Client: Which surface of the target does this antibody Fv cover?

Consultant: The target is an ArsR family transcriptional regulator from an unclassified Hahella, possibly just one domain of it. The Fv lies across two helices and an adjoining strand, where charged side chains surround a small nonpolar patch.

Client: Here is the target sequence: MDTEQEEEVKIIARQIFEYLQSHPSAADSLQGVMRWWLAGEAVSSRERVLRALESLVREGVVGRRSISDGGVIFYSLEKL

And the starting Fv: VH: EVQLVESGGDLVKPGGSLKLSCAASGFSIEDYTMSWVRQTPDKRLEWVATILLYNGRTYYPDTVKGRFTISRDNAKNTLYLQMSSLKSEDTAMYYCTREMDPALSASGALEYWGQGTSVTVSS VL: NIMMTQSPSSLAVSAGEKVTMNCKSSQSLLDEYNGKNYLAWYQQKPGQSPKLLIYWASTRESGVPDRFTGSGSGTDFTLTISSVQTEDLAVYYCHQRDLGGRSTFGGGTKLEIK

Consultant: All structures and binding outcomes here are computed, not measured. Numbering is sequential along each chain. Binder residues are marked heavy or light, and the rest are the target's. Each variant is compared with the template, the best design so far.

Client: What does heavy D101N do?

Consultant: Predicted affinity is about the same. In CDR-H3, heavy D101 forms a salt bridge with K10 but sits near the like charge of E6. Asparagine trades both for a hydrogen bond to E6, so gain and loss may cancel. The template stays.

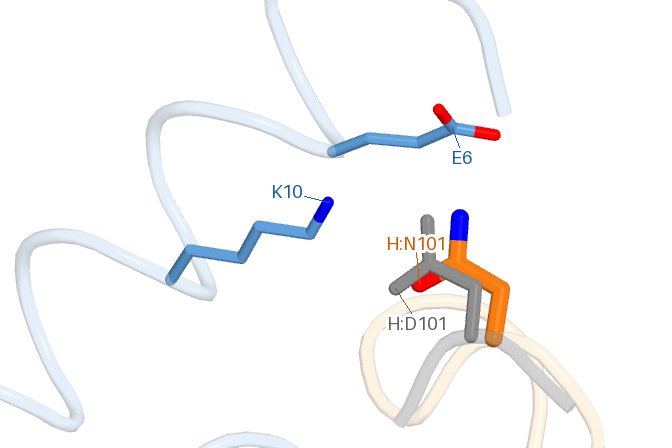
Heavy D101N beside E6 and K10, with the old side chain gray, the new one orange and target residues blue. Each close-up shows one of several predicted models, with close polar atoms joined by dashes; the text counts only contacts that most of the models share.

Client: And light Y33D?

Consultant: It is a far poorer predicted binder. Light Y33, in CDR-L1, lies against R64, R65 and I73 and hydrogen-bonds to the R64 backbone. With aspartate, no reliable pose emerges. Nearby arginines might seem to invite an acid, but the ring's breadth and reach probably matter more.

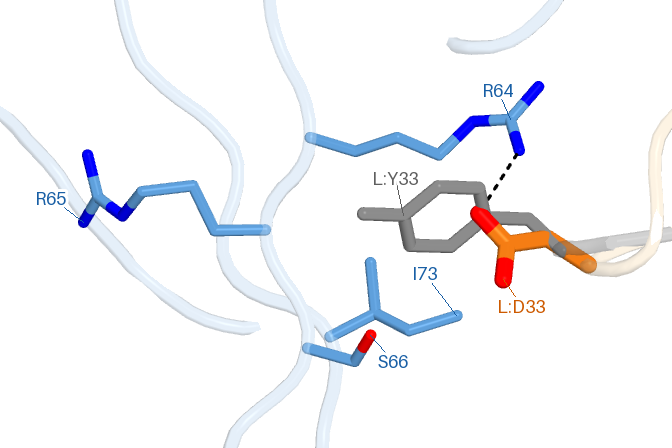
Light Y33D with R64, R65, S66 and I73.

Client: What about light D31E?

Consultant: Computed binding drops sharply. Light D31, in the same loop, makes a salt bridge with R64, and the glutamate variant cannot be placed with confidence. The charge is unchanged, which suggests that side-chain length matters here.

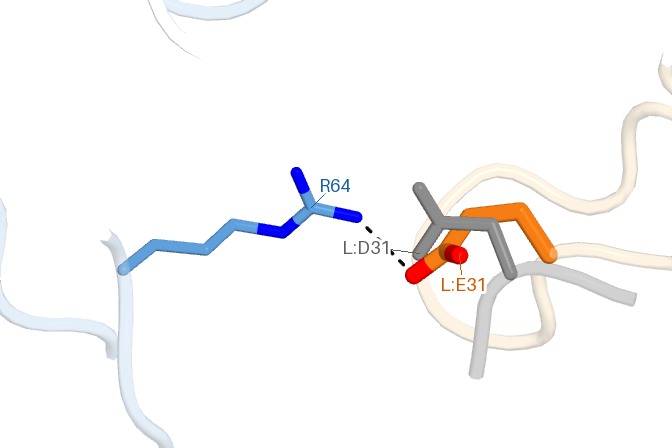
Light D31E next to R64.

Client: How does heavy L52A/Y54F fare?

Consultant: Predicted affinity falls. In CDR-H2, heavy L52 rests on E59, which alanine hardly reaches. Phenylalanine at heavy 54 keeps A13, L56 and E59, but loses the tyrosine's packing on F17 and S55 and its hydrogen bond to S55. Either mutation could be responsible, and neither is kept.

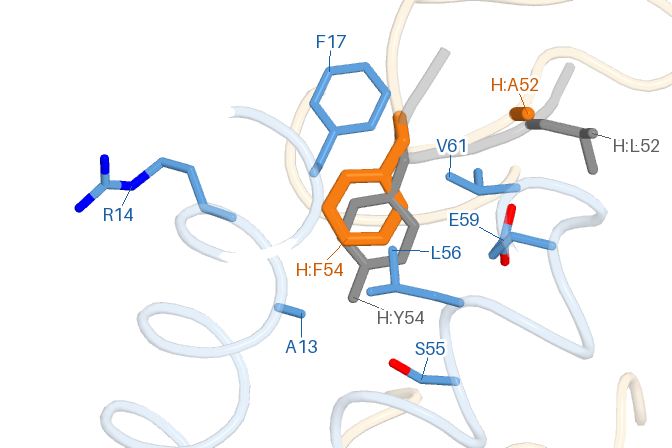
Heavy L52A/Y54F with A13, F17, S55, L56 and E59.

Client: What happens with heavy G108N?

Consultant: This is a better predicted binder, and it becomes the template. The CDR-H3 glycine has no steady target contact, whereas asparagine lies against R58 and hydrogen-bonds to it. A neutral amide is a plausible partner for that arginine. Elsewhere, heavy Y32 gains a hydrogen bond to K10, and light R97 no longer sits close to the like charge of R58.

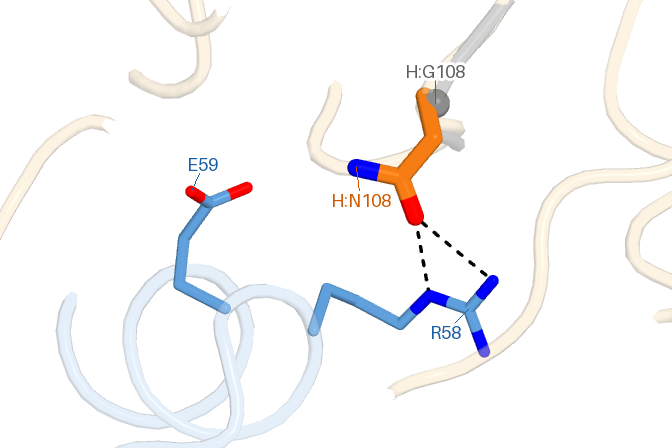
Heavy G108N near R58 and E59.

Client: And light N34D?

Consultant: By the model, it is much less likely to bind. Light N34, in CDR-L1, only grazes E54. Aspartate puts a negative charge beside that glutamate, so repulsion is the likely cause. Heavy A106 also loses its contact with S55.

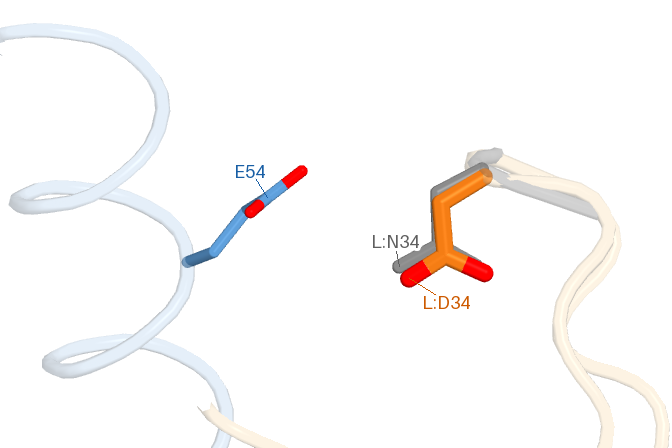
Light N34D beside E54.

Client: What comes of heavy D31W/A103Y?

Consultant: Computed binding hardly moves. Tryptophan in CDR-H1 replaces a salt bridge to R14 with packing on K10 and R14. Heavy A103 touches E6 and V9 and bonds to R51 through a backbone hydrogen bond, while tyrosine instead covers V9, K10, A13 and S55. Heavy Y32 and heavy D101 lose their bonds to K10. Added packing may just offset the lost polar contacts, and the template stands.

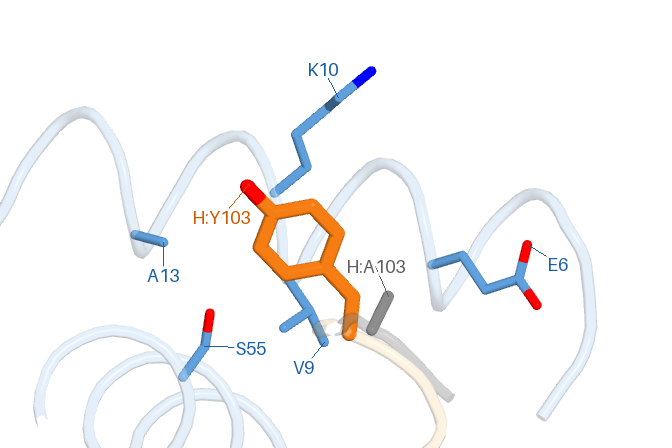
Heavy A103Y with E6, V9, K10, A13 and S55.

Client: How about heavy T33I with light N34Y?

Consultant: Predicted affinity falls steeply, and no dependable pose is found. Isoleucine cannot make the hydrogen bond from heavy T33, in CDR-H1, to E59. Tyrosine adds bulk where light N34 just brushes E54. Their effects cannot be separated.

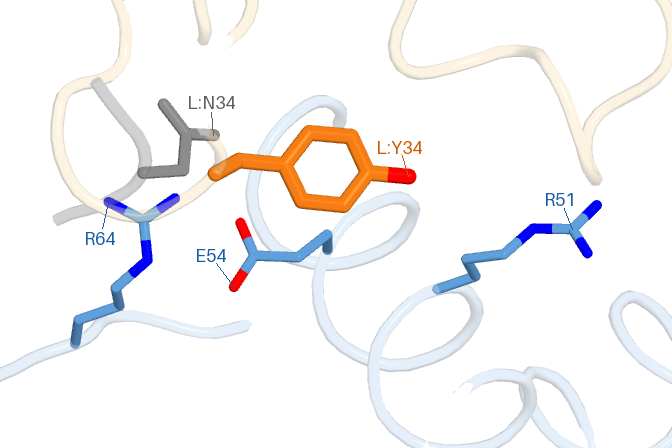
Light N34Y with R51, E54 and R64.

Client: And heavy E30D with light D31Q?

Consultant: The pair makes a much poorer predicted binder. Heavy 30, in CDR-H1, keeps its backbone hydrogen bond to R14. Light Q31 loses the R64 salt bridge and only skims R58, while heavy-chain contacts with F17, E6 and S55 also disappear. That fits a need for aspartate at light 31, though the heavy mutation may contribute.

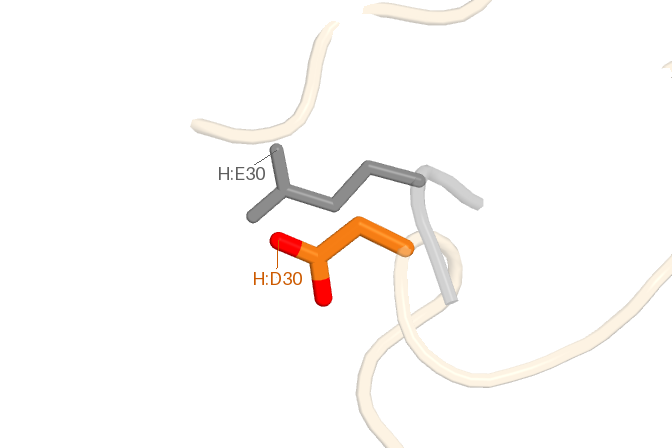
Heavy E30D, with no target residue close enough to be drawn.

Client: What does heavy L104F/N108K give?

Consultant: Computed binding goes far down, leaving no trustworthy pose. In the template, heavy L104 touches E6 and heavy N108 bonds to R58. Phenylalanine might crowd the first site, and lysine might repel the arginine at the second, but neither idea is tested alone.

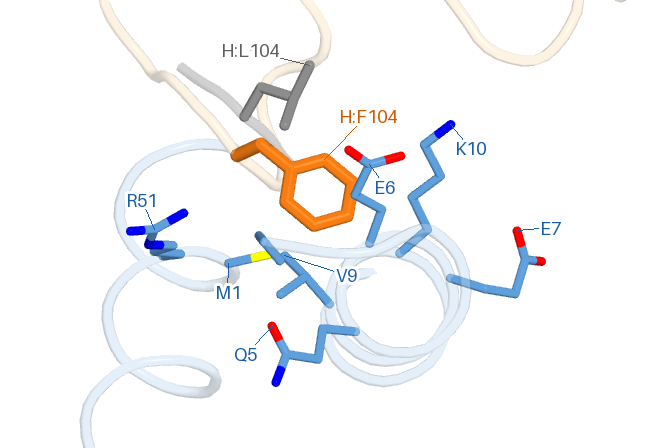
Heavy L104F laid onto the template's pose, with M1, E6, V9, K10 and R51.

Client: And heavy D101N/L104T?

Consultant: Predicted affinity rises, and both mutations enter the template. Heavy N101 again exchanges the K10 salt bridge and E6 repulsion for a hydrogen bond to E6. Heavy T104 keeps the leucine's E6 contact, adding M1 and a backbone hydrogen bond to R51, although heavy Y32 lets go of K10. Smaller or uncharged polar groups may settle better beside E6. Heavy D101N alone made little difference, but on an earlier template, so the credit goes to the pair.

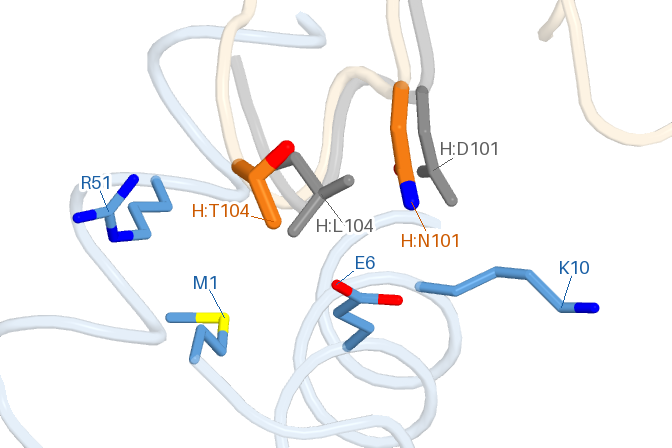
Heavy D101N/L104T with M1, E6, K10 and R51.

Client: What about heavy R57I with light Y38D?

Consultant: The model finds it far less likely to bind and cannot settle on a pose. Heavy R57, in CDR-H2, leans on L80, and light Y38, in CDR-L1, on R58. Both replacements are shorter and may fall short of those partners, but either could be the cause.

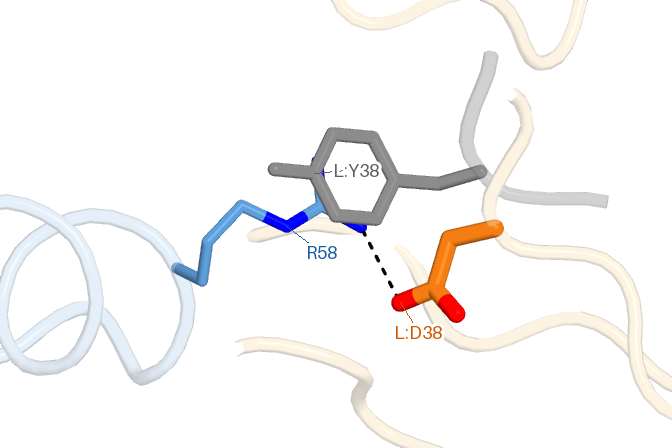
Light Y38D near R58.

Client: And heavy L53A?

Consultant: Computed binding goes down a long way. Heavy L53 makes a backbone hydrogen bond to E59, yet with alanine almost no contact remains. The bond between heavy T104 and R51 goes too. The leucine side chain may hold CDR-H2 in the shape that this backbone contact needs.

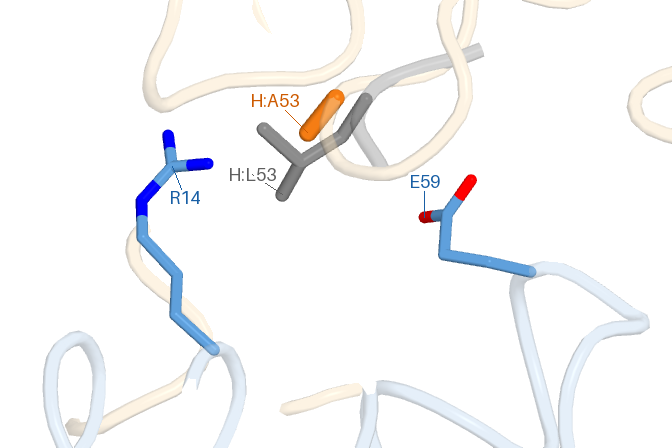
Heavy L53A with R14 and E59.

Client: How does heavy N55Y with light Y33E do?

Consultant: It is a poorer predicted binder. In CDR-H2, heavy Y55 keeps the asparagine's F17 contact, reaches Q21 and V61, and hydrogen-bonds to Q21. However, heavy L52 leaves E59, and heavy Y54 loses A13 and its bond to S55. Light E33 still touches R64 and I73, but gives up R65 and the bond to the R64 backbone. The losses seem to outweigh the gains, with the blame unresolved.

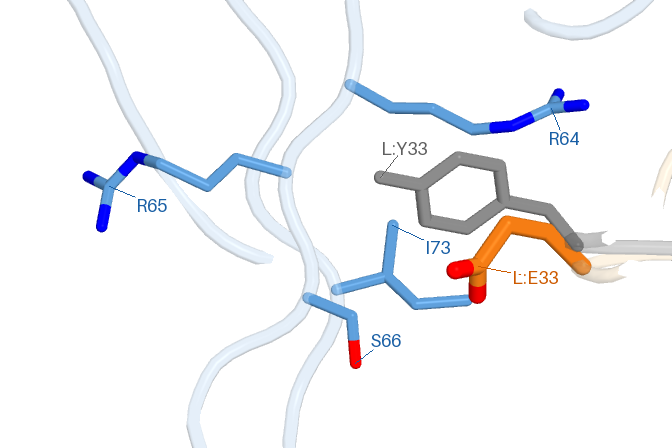
Light Y33E with R64, R65, S66 and I73.

Client: And heavy P102H/A103Y?

Consultant: Predicted affinity holds roughly level. The CDR-H3 proline scarcely meets R51 and S55, whereas histidine packs against and hydrogen-bonds to S55 and E59. Heavy Y103 keeps V9 and swaps E6 for K10, and heavy E30 loses its bond to R14. The contacts do not explain why the new bonds bring no gain. The template is unchanged.

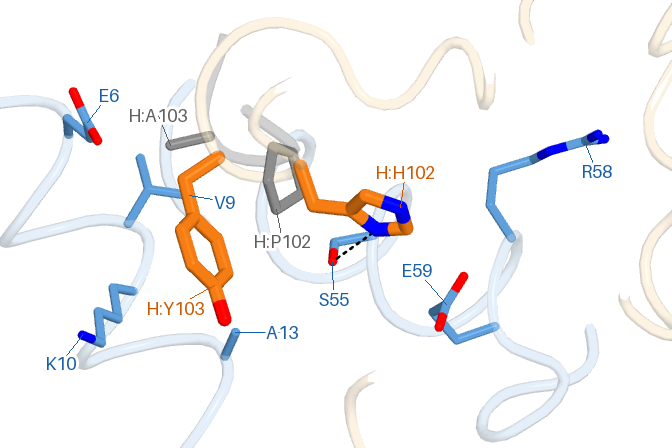
Heavy P102H/A103Y with E6, V9, K10, S55 and E59.

Client: What does heavy R57K do?

Consultant: It is about as likely to bind, by the model, and is not carried forward. Lysine keeps the charge but nearly loses the arginine's contact with L80, suggesting that this contact contributes little.

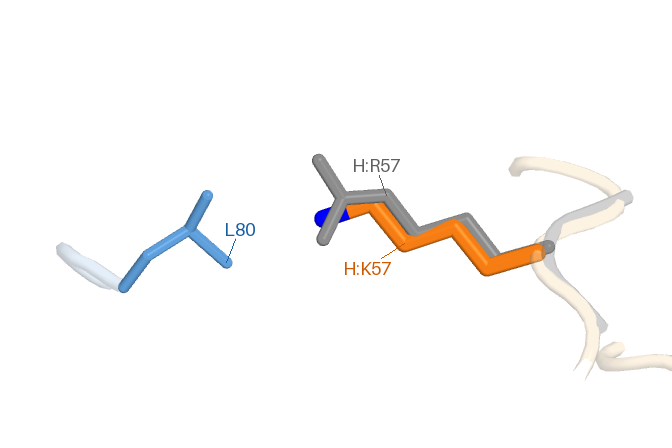
Heavy R57K near L80.

Client: Which design comes out best overall?

Consultant: The one carrying heavy D101N/L104T/G108N, all in CDR-H3. It is a far better predicted binder than the start, with a confidently modelled interface.

Its sequence is: VH: EVQLVESGGDLVKPGGSLKLSCAASGFSIEDYTMSWVRQTPDKRLEWVATILLYNGRTYYPDTVKGRFTISRDNAKNTLYLQMSSLKSEDTAMYYCTREMNPATSASNALEYWGQGTSVTVSS VL: NIMMTQSPSSLAVSAGEKVTMNCKSSQSLLDEYNGKNYLAWYQQKPGQSPKLLIYWASTRESGVPDRFTGSGSGTDFTLTISSVQTEDLAVYYCHQRDLGGRSTFGGGTKLEIK

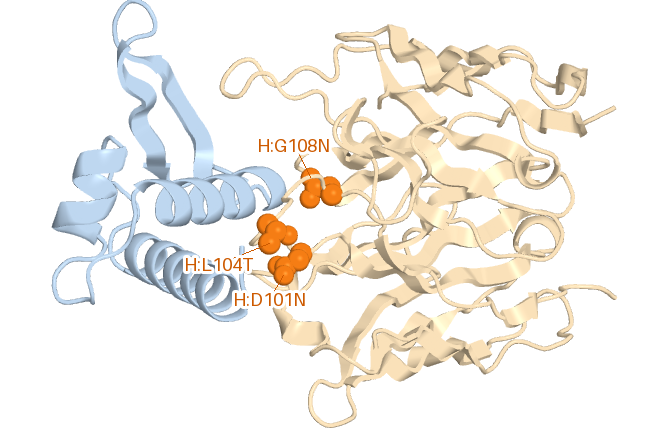
The final complex, with the target pale blue, the binder pale orange and side chains that differ from the start as orange spheres.

Client: So what does this target want from a binder?

Consultant: The predictions favor surrounding R58 and E59. Heavy N108 offers R58 an amide, while light Y38 and light L99 pack against it. E59 takes a hydrogen bond from heavy T33, a salt bridge from light R97 and a backbone bond from heavy 53, where leucine is preferred to alanine.

On one flank, they favor keeping heavy Y54 over A13, F17 and L56, hydrogen-bonded to S55. On the other, R64 and its strand suit a short acid at light 31 and tyrosine at light 33. Near E6, the favored pairing is neutral and polar, heavy N101 with heavy T104.

They argue against an acid at light 34 beside E54, an acid replacing light Y33, or a longer side chain at light 31. Larger rings at heavy 31, 102 and 103 are tolerated in the combinations tried, but bring no predicted gain.